Q: Which surface of the target, a lipoprotein from Phycisphaerae, does this 65-residue minibinder cover?

Target: MNRIALFVLLLFVAGCSTPQHSWPGNSRDTVWSAMVAAANTPDYDSNDPRKRWILVENVVDANATISQIIINRKLRRSLKLPLQNEQKDTRDWFFKIQLLPNNPPTATFDTVYKTLVPSRTIDEAERYFHLVDLLLEKPTN

Starting binder: QHERIRIKVMSKEVRKKLREANRTFIQEQGKNEKDSGSNKALIELIREMIKELEKKEQEKKKKQQ

Predicted structure:
């Protein structure tokens, strides 16, 4: 095998862009349960009013047969910026979360219908994965 | 197995309490290997806790009137 073949292989690995996260040391069933629980209990608490959402409606469709979660989430925030009237903002967000067949358990996070800009998708994925981490974390004394 | 949970208007206090209960359930599940019935048990816990917490919120609103 020559250097050209190795170089081509490395280029394929570097092309992945979909947010994903792995949970080594946890069984697939335990990770799945944490993923479902995280989907139902999002945390939008924030001191920044731009990040502070009220959860109006959250529909979680968990399909264990294909290891897929679909989330339809309706959020509301009220923004009062300097020199502006109070503005109400309502959003409908749709997420697709897939638990891959890999070991260790690994999930991808994506949006349905591309209704979010890429940076917002990354933010929501990090929020979700962090919550899954917290649910799997054993308590300290 | 295909489960759907719809939640309308959940306060952050209710969400926090549900997260804590779910964490406890998941920790106990990790100690005991269970089949797909464990996933159904989690779903039922979520539904029951939402119902109970929403009932308590309604009772508080009635007392404040």
């Amino acid at each position: 095998m020559n250097r050209i073949a190795l170089f081509v292989l490395l280029l394929f690995v570097a092309g992945c862009s979909t947010p994903q996260h792995s949970w080594p040391g946890n069984s697939r069933d335990t990770v799945w349960s944490a993923m479902v629980a995280a989907a139902n209990t999002p945390d939008y608490d924030s001191n920044d009013p731009r990040k502070r959402w009220i959860l109006v409606e959250n529909v979680v469709d968990a399909n264990a047969t294909i290891s897929q979660i679909i989330i339809n989430r309706k959020l509301r925030r009220s923004l009062k910026l300097p020199l502006q009237n109070e503005q109400k903002d309502t959003r409908d967000w749709f997420f697709k979360i897939q638990l891959l067949p890999n070991n260790p358990p690994t999930a991808t996070f994506d949006t349905v219908y591309k209704t979010l800009v890429p940076s917002r998708t990354i933010d929501e994925a990090e929020r979700y994965f962090h919550l899954v981490d917290l649910l799997l974390e054993k308590p300290t004394n | 197995q295909h489960e759907r949970i719809r939640i309308k208007v959940m306060s952050k206090e209710v969400r926090k309490k549900l997260r804590e209960a779910n964490r406890t359930f998941i920790q106990e599940q990790g100690k005991n290997e269970k089949d797909s019935g464990s996933n159904k048990a989690l779903i039922e816990l979520i539904r029951e806790m939402i119902k109970e917490l929403e009932k308590k919120e309604q009772e508080k609103k009635k007392k404040q009137q």

A: The binder's strand pairs with the target strand spanning Leu55 to Asn63. Its helices cover the target helix around Ser33 to Asn40, the following loop and a patch around Leu135. All structures and binding effects here are computed predictions, not measurements.

Q: In the first trial, could the binder replacements K8R/R19A/I46T cost it some grip?

A: Yes, the predicted grip loosens. Binder Arg8 gains a salt bridge to target Glu57, but Ala19 loses arginine's hydrogen bonds to the backbone of target Thr41 and Pro42, and binder Thr46 hardly reaches target Asn40. The losses probably outweigh the gain.

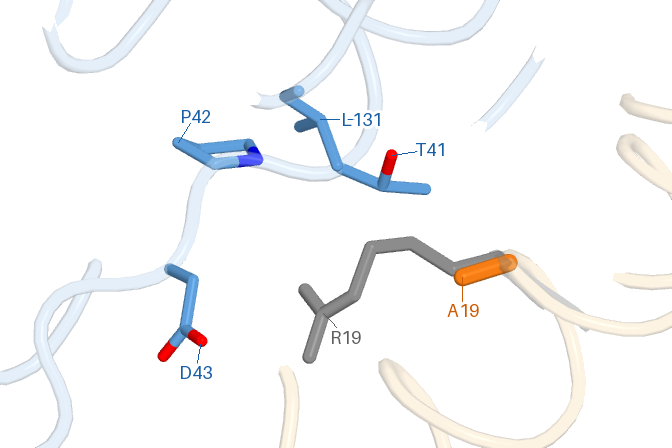
R19A, with the old side chain gray, the new one orange, and target Thr41, Pro42, Asp43 and Leu131 blue. In every panel, a dashed line is a polar contact in that particular model; the text goes by what most predictions agree on, which may be fewer bonds.

Q: What should K12R do to complex formation?

A: It is predicted to leave it about the same. Either side chain on the binder's first helix forms a salt bridge with target Asp45, and arginine's extra packing seems to add little. Lysine stays.

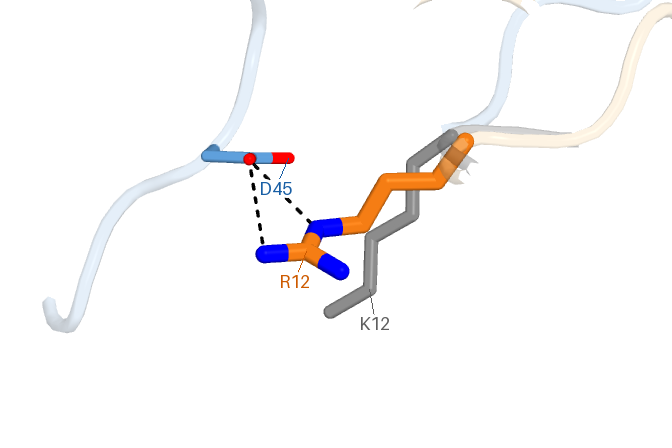
K12R beside target Asp45.

Q: Could K8E/M10I/R23K give a tighter hold?

A: No, the modelled hold is far looser, with no reliable placement of the binder. Binder Glu8 may repel target Glu57, and Lys23 may not reproduce arginine's hydrogen bonds to the backbone of target Leu134 and Glu137.

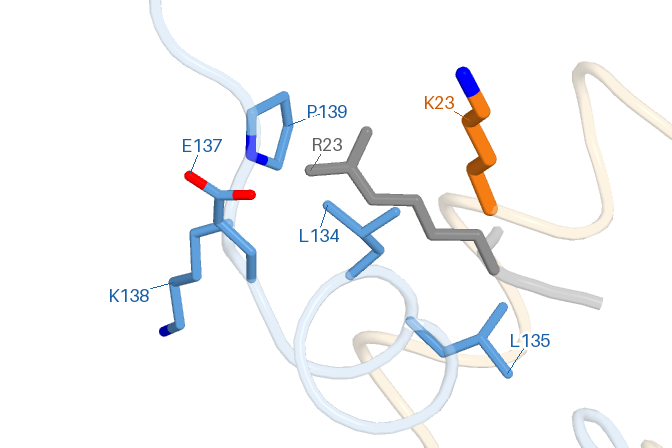
R23K overlaid on the earlier pose, near target Leu134, Leu135 and Glu137.

Q: Could K12R/K34L/N39I weaken the grip?

A: Yes, the predicted grip loosens greatly, and the binding position becomes uncertain. Isoleucine cannot make binder Asn39's side-chain hydrogen bond to target Trp32, and K34L removes a positive charge near target Asp29. Since K12R alone changes little, suspicion falls on those two.

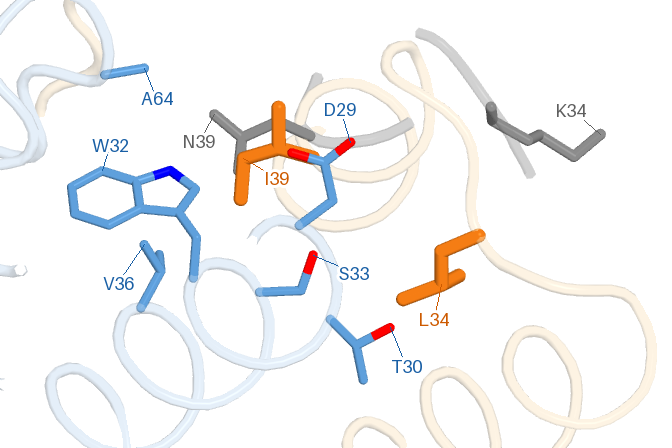
N39I and K34L, with target Asp29, Trp32 and Ser33.

Q: How does E3V affect complex formation?

A: Complex formation is predicted to be disfavoured. This strand position keeps its backbone hydrogen bond to target Ala62. Elsewhere, binder Ile46 loses contact with target Asn40, but the contacts offer no clear explanation.

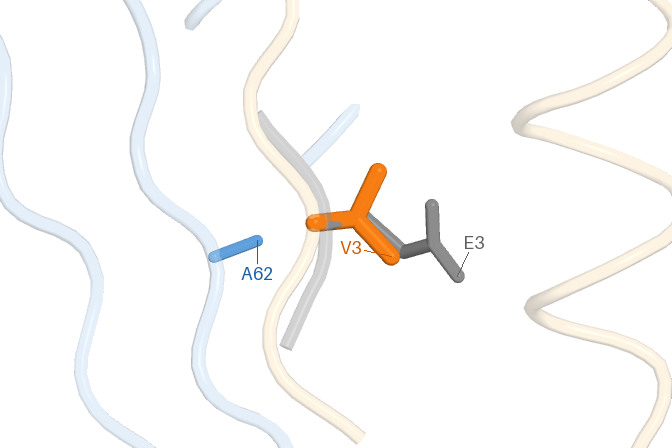
E3V beside target Ala62.

Q: Could R6V/R23N/L42Q tighten the hold?

A: No, a looser hold is expected, with no dependable bound structure. Valine cannot keep binder Arg6's salt bridge to target Glu57, and asparagine has less reach than binder Arg23. Glutamine brings polarity where binder Leu42 rests against target Ser33 and Val36. Any could contribute.

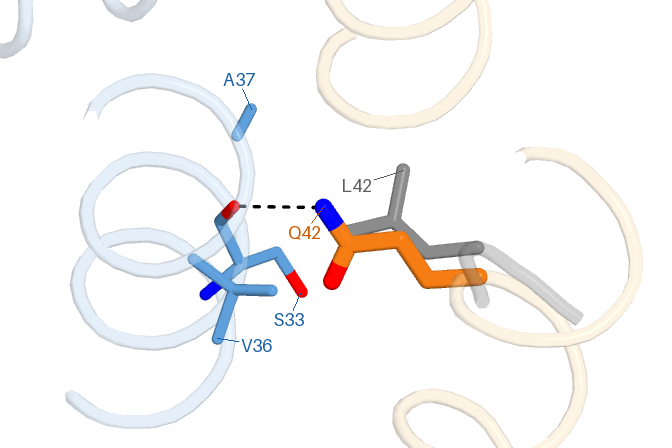
L42Q with target Ser33, Val36 and Ala37.

Q: Could N22D/Q27G/L42Q cost some grip?

A: Yes, the computed grip is far weaker, and the binder's placement is unresolved. Besides changing binder Leu42, this puts a charge where binder Asn22 meets target Ala37. Glycine may also destabilise the helix, and it removes the side chain that bonds to the target backbone from Leu135 to Glu137.

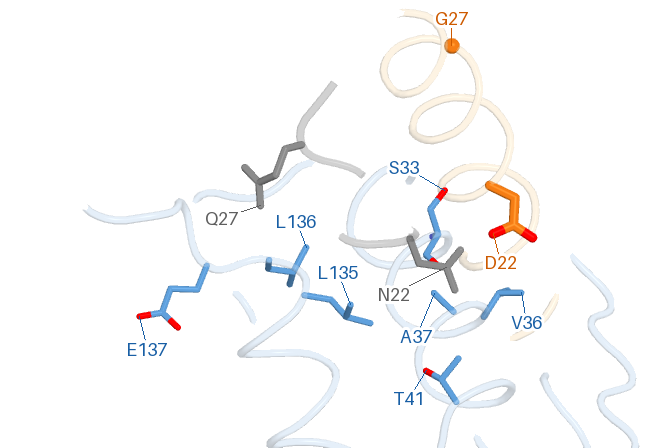
N22D and Q27G overlaid on the earlier pose, near target Ala37, Leu135, Leu136 and Glu137.

Q: What is the prediction for N22Q?

A: Complex formation is predicted to be disfavoured. Glutamine adds a hydrogen bond to the backbone of target Ala37, but binder Arg15 and Arg19 lose packing against target Leu55 and Asp43, respectively. The longer side chain may unsettle its neighbours.

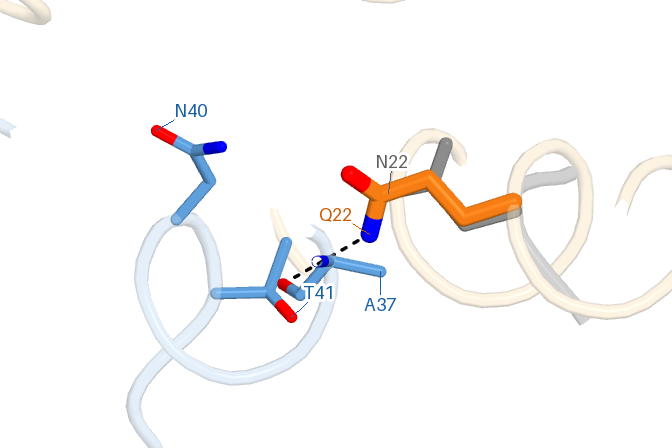
N22Q with target Ala37, Asn40 and Thr41.

Q: Could Q1F/I26R/I46V strengthen the hold?

A: No, the predicted hold is much looser, and no trustworthy arrangement emerges. Binder Ile26 normally nestles against target Ser33, Ala34 and Leu135, a largely nonpolar patch that may reject a long, charged arginine. The other replacements could share the blame.

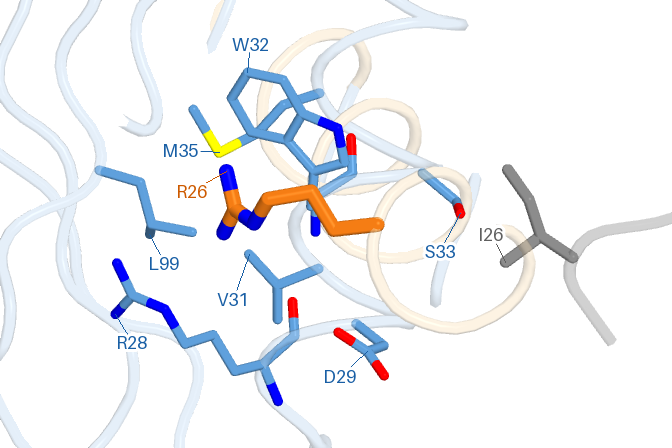
I26R overlaid on the earlier pose, with target Asp29, Trp32 and Ser33.

Q: Could V14S loosen the grip?

A: No, the modelled grip tightens, making this the best design so far. Neither residue at this first-helix position steadily touches the target, so the contacts do not explain the gain. Binder Ile46 again leaves target Asn40, suggesting that this loss need not be harmful.

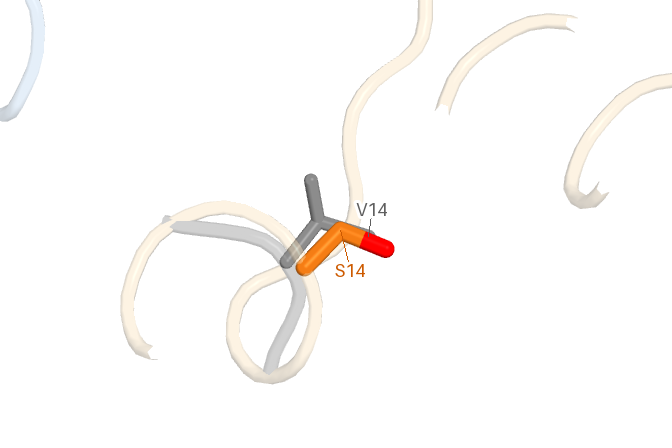
V14S, with no target residue close enough to draw.

Q: With V14S carried forward, what does E3V/I7Q/V9A do to complex formation?

A: It is predicted to be favoured, and all three replacements join the best design so far. Binder Gln7 keeps the strand pairing with target Asn58, packs against it, and hydrogen-bonds to the backbone of target Asn40, which isoleucine's side chain cannot do. Binder Ala9 makes no lasting contact, while Ile46 returns to target Asn40. The new bond plausibly helps, but no replacement can take sole credit, and E3V by itself is unfavourable in the starting design.

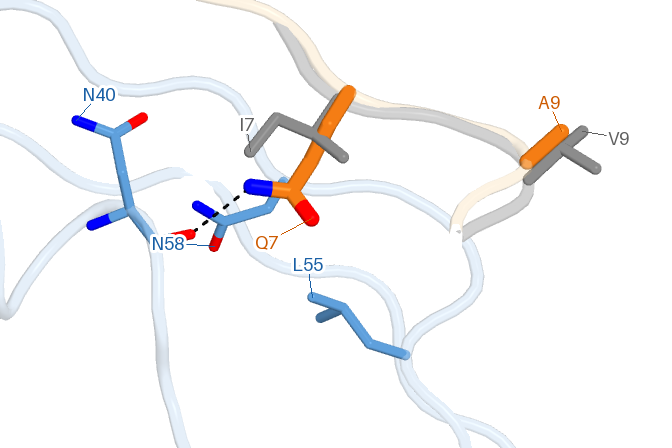
I7Q and V9A with target Asn40, Leu55 and Asn58.

Q: Could R15M give that design a tighter hold?

A: No, the expected hold is looser. Methionine still lies against target Thr41 and Pro42, but loses the contact with target Leu55 and the hydrogen bond to the Pro42 backbone. This loop seems to want arginine's polar tip as well as its long stem.

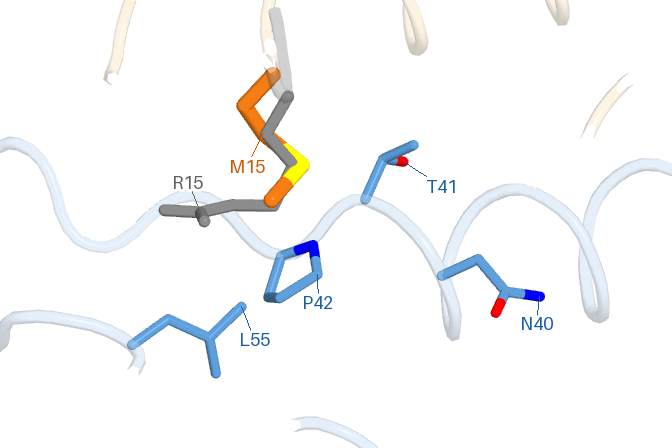
R15M with target Thr41, Pro42 and Leu55.

Q: Could Q1N cost some grip?

A: No, the predicted grip stays much as before. The binder's first residue keeps its backbone bond to target Ala64 and gains packing and a hydrogen bond with target Thr65, perhaps worth little at a chain end. Glutamine stays.

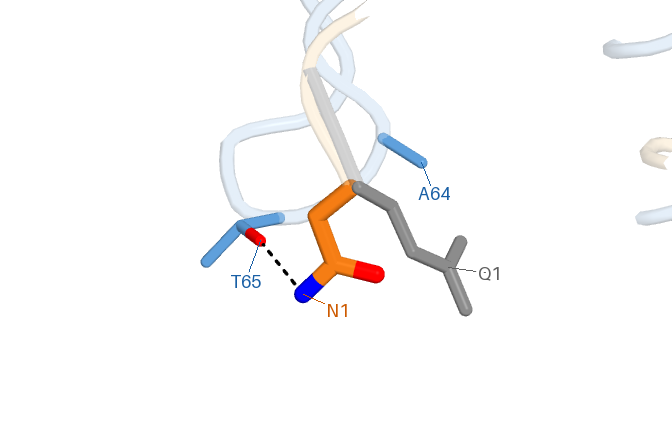
Q1N beside target Ala64 and Thr65.

Q: How should R6M/Q7L/R23E affect complex formation?

A: It is predicted to be strongly disfavoured, with no convincing bound arrangement. The nonpolar strand replacements cannot form the salt bridge to target Glu57 or the hydrogen bond to target Asn40. Binder Glu23 cannot donate hydrogen bonds to the target's backbone oxygens either. All are plausible causes.

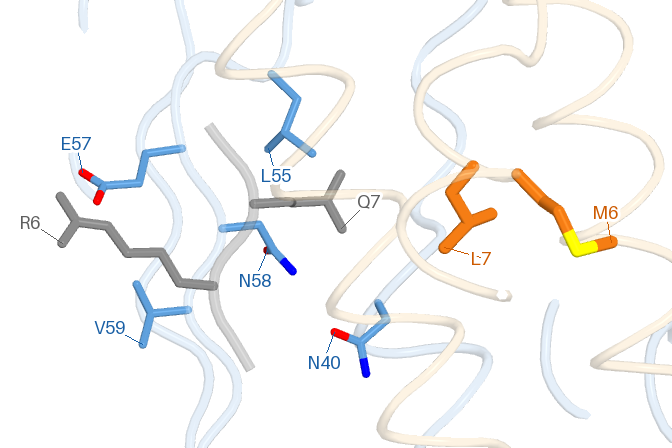
Q7L and R6M overlaid on the earlier pose, near target Asn40, Glu57, Asn58 and Val59.

Q: Could K12R tighten the hold of the best design so far?

A: No, the computed hold stays similar, so lysine remains. Here arginine trades the salt bridge with target Asp45 for a hydrogen bond to the backbone of target Trp53, close to the like charge of target Arg52. These effects may cancel.

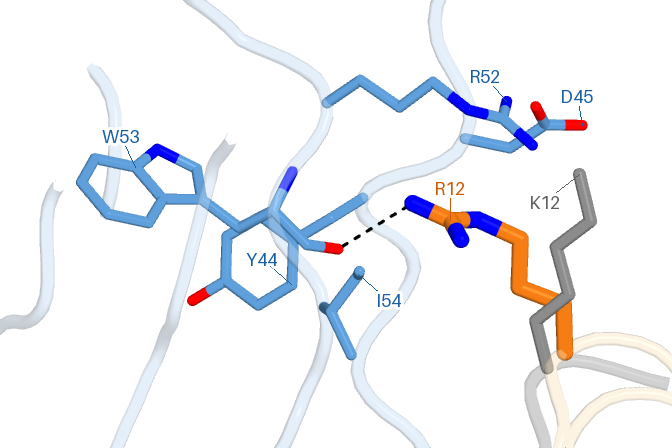
K12R with target Asp45, Arg52 and Trp53.

Q: Could I5L weaken the grip?

A: No, the modelled grip is about the same. Leucine preserves both the packing against target Asn40 and the backbone bond to target Val60, so either shape seems to fit. Isoleucine stays.

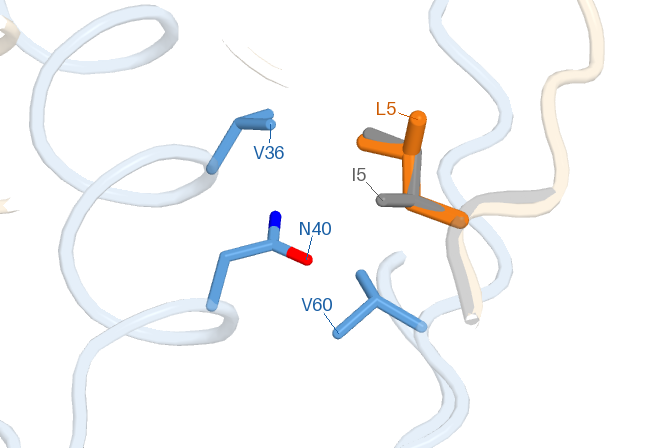
I5L with target Val36, Asn40 and Val60.

Q: Which design is best overall?

A: The one carrying E3V/I7Q/V9A/V14S, which is predicted to bind far better than the start and has a confidently modelled interface.

Final binder: QHVRIRQKAMSKESRKKLREANRTFIQEQGKNEKDSGSNKALIELIREMIKELEKKEQEKKKKQQ

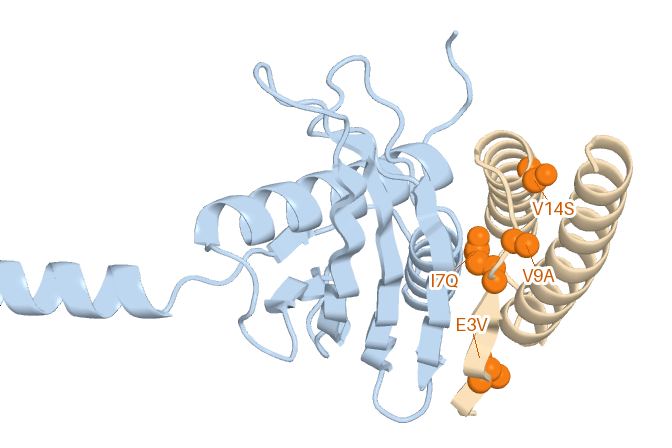
The final complex, with the target pale blue, the binder pale orange and side chains that differ from the start as orange spheres.

Q: What does this target want from a binder?

A: The predictions favour a binder strand whose positions 3, 5 and 7 pair with the backbone of target Ala62, Val60 and Asn58. Along it, they accept isoleucine or leucine at 5, and the best design has Arg6 for target Glu57 and Gln7 for the backbone of target Asn40.

On the binder's first helix, they favour long hydrogen-bond donors that reach exposed target backbone: Arg15 and Arg19 near target Pro42, and Arg23 and Gln27 near target Leu135. Lysine or arginine serves at binder position 12, while binder Asn22, Ile26 and Leu42 fit against the target helix. Single replacements support Arg15 and Asn22; most other preferences are inferred from combined changes.

The predictions argue against stripping those donors, lengthening binder Asn22, or putting charged or polar groups at binder positions 26 and 42. An added hydrogen bond alone does not guarantee better predicted binding.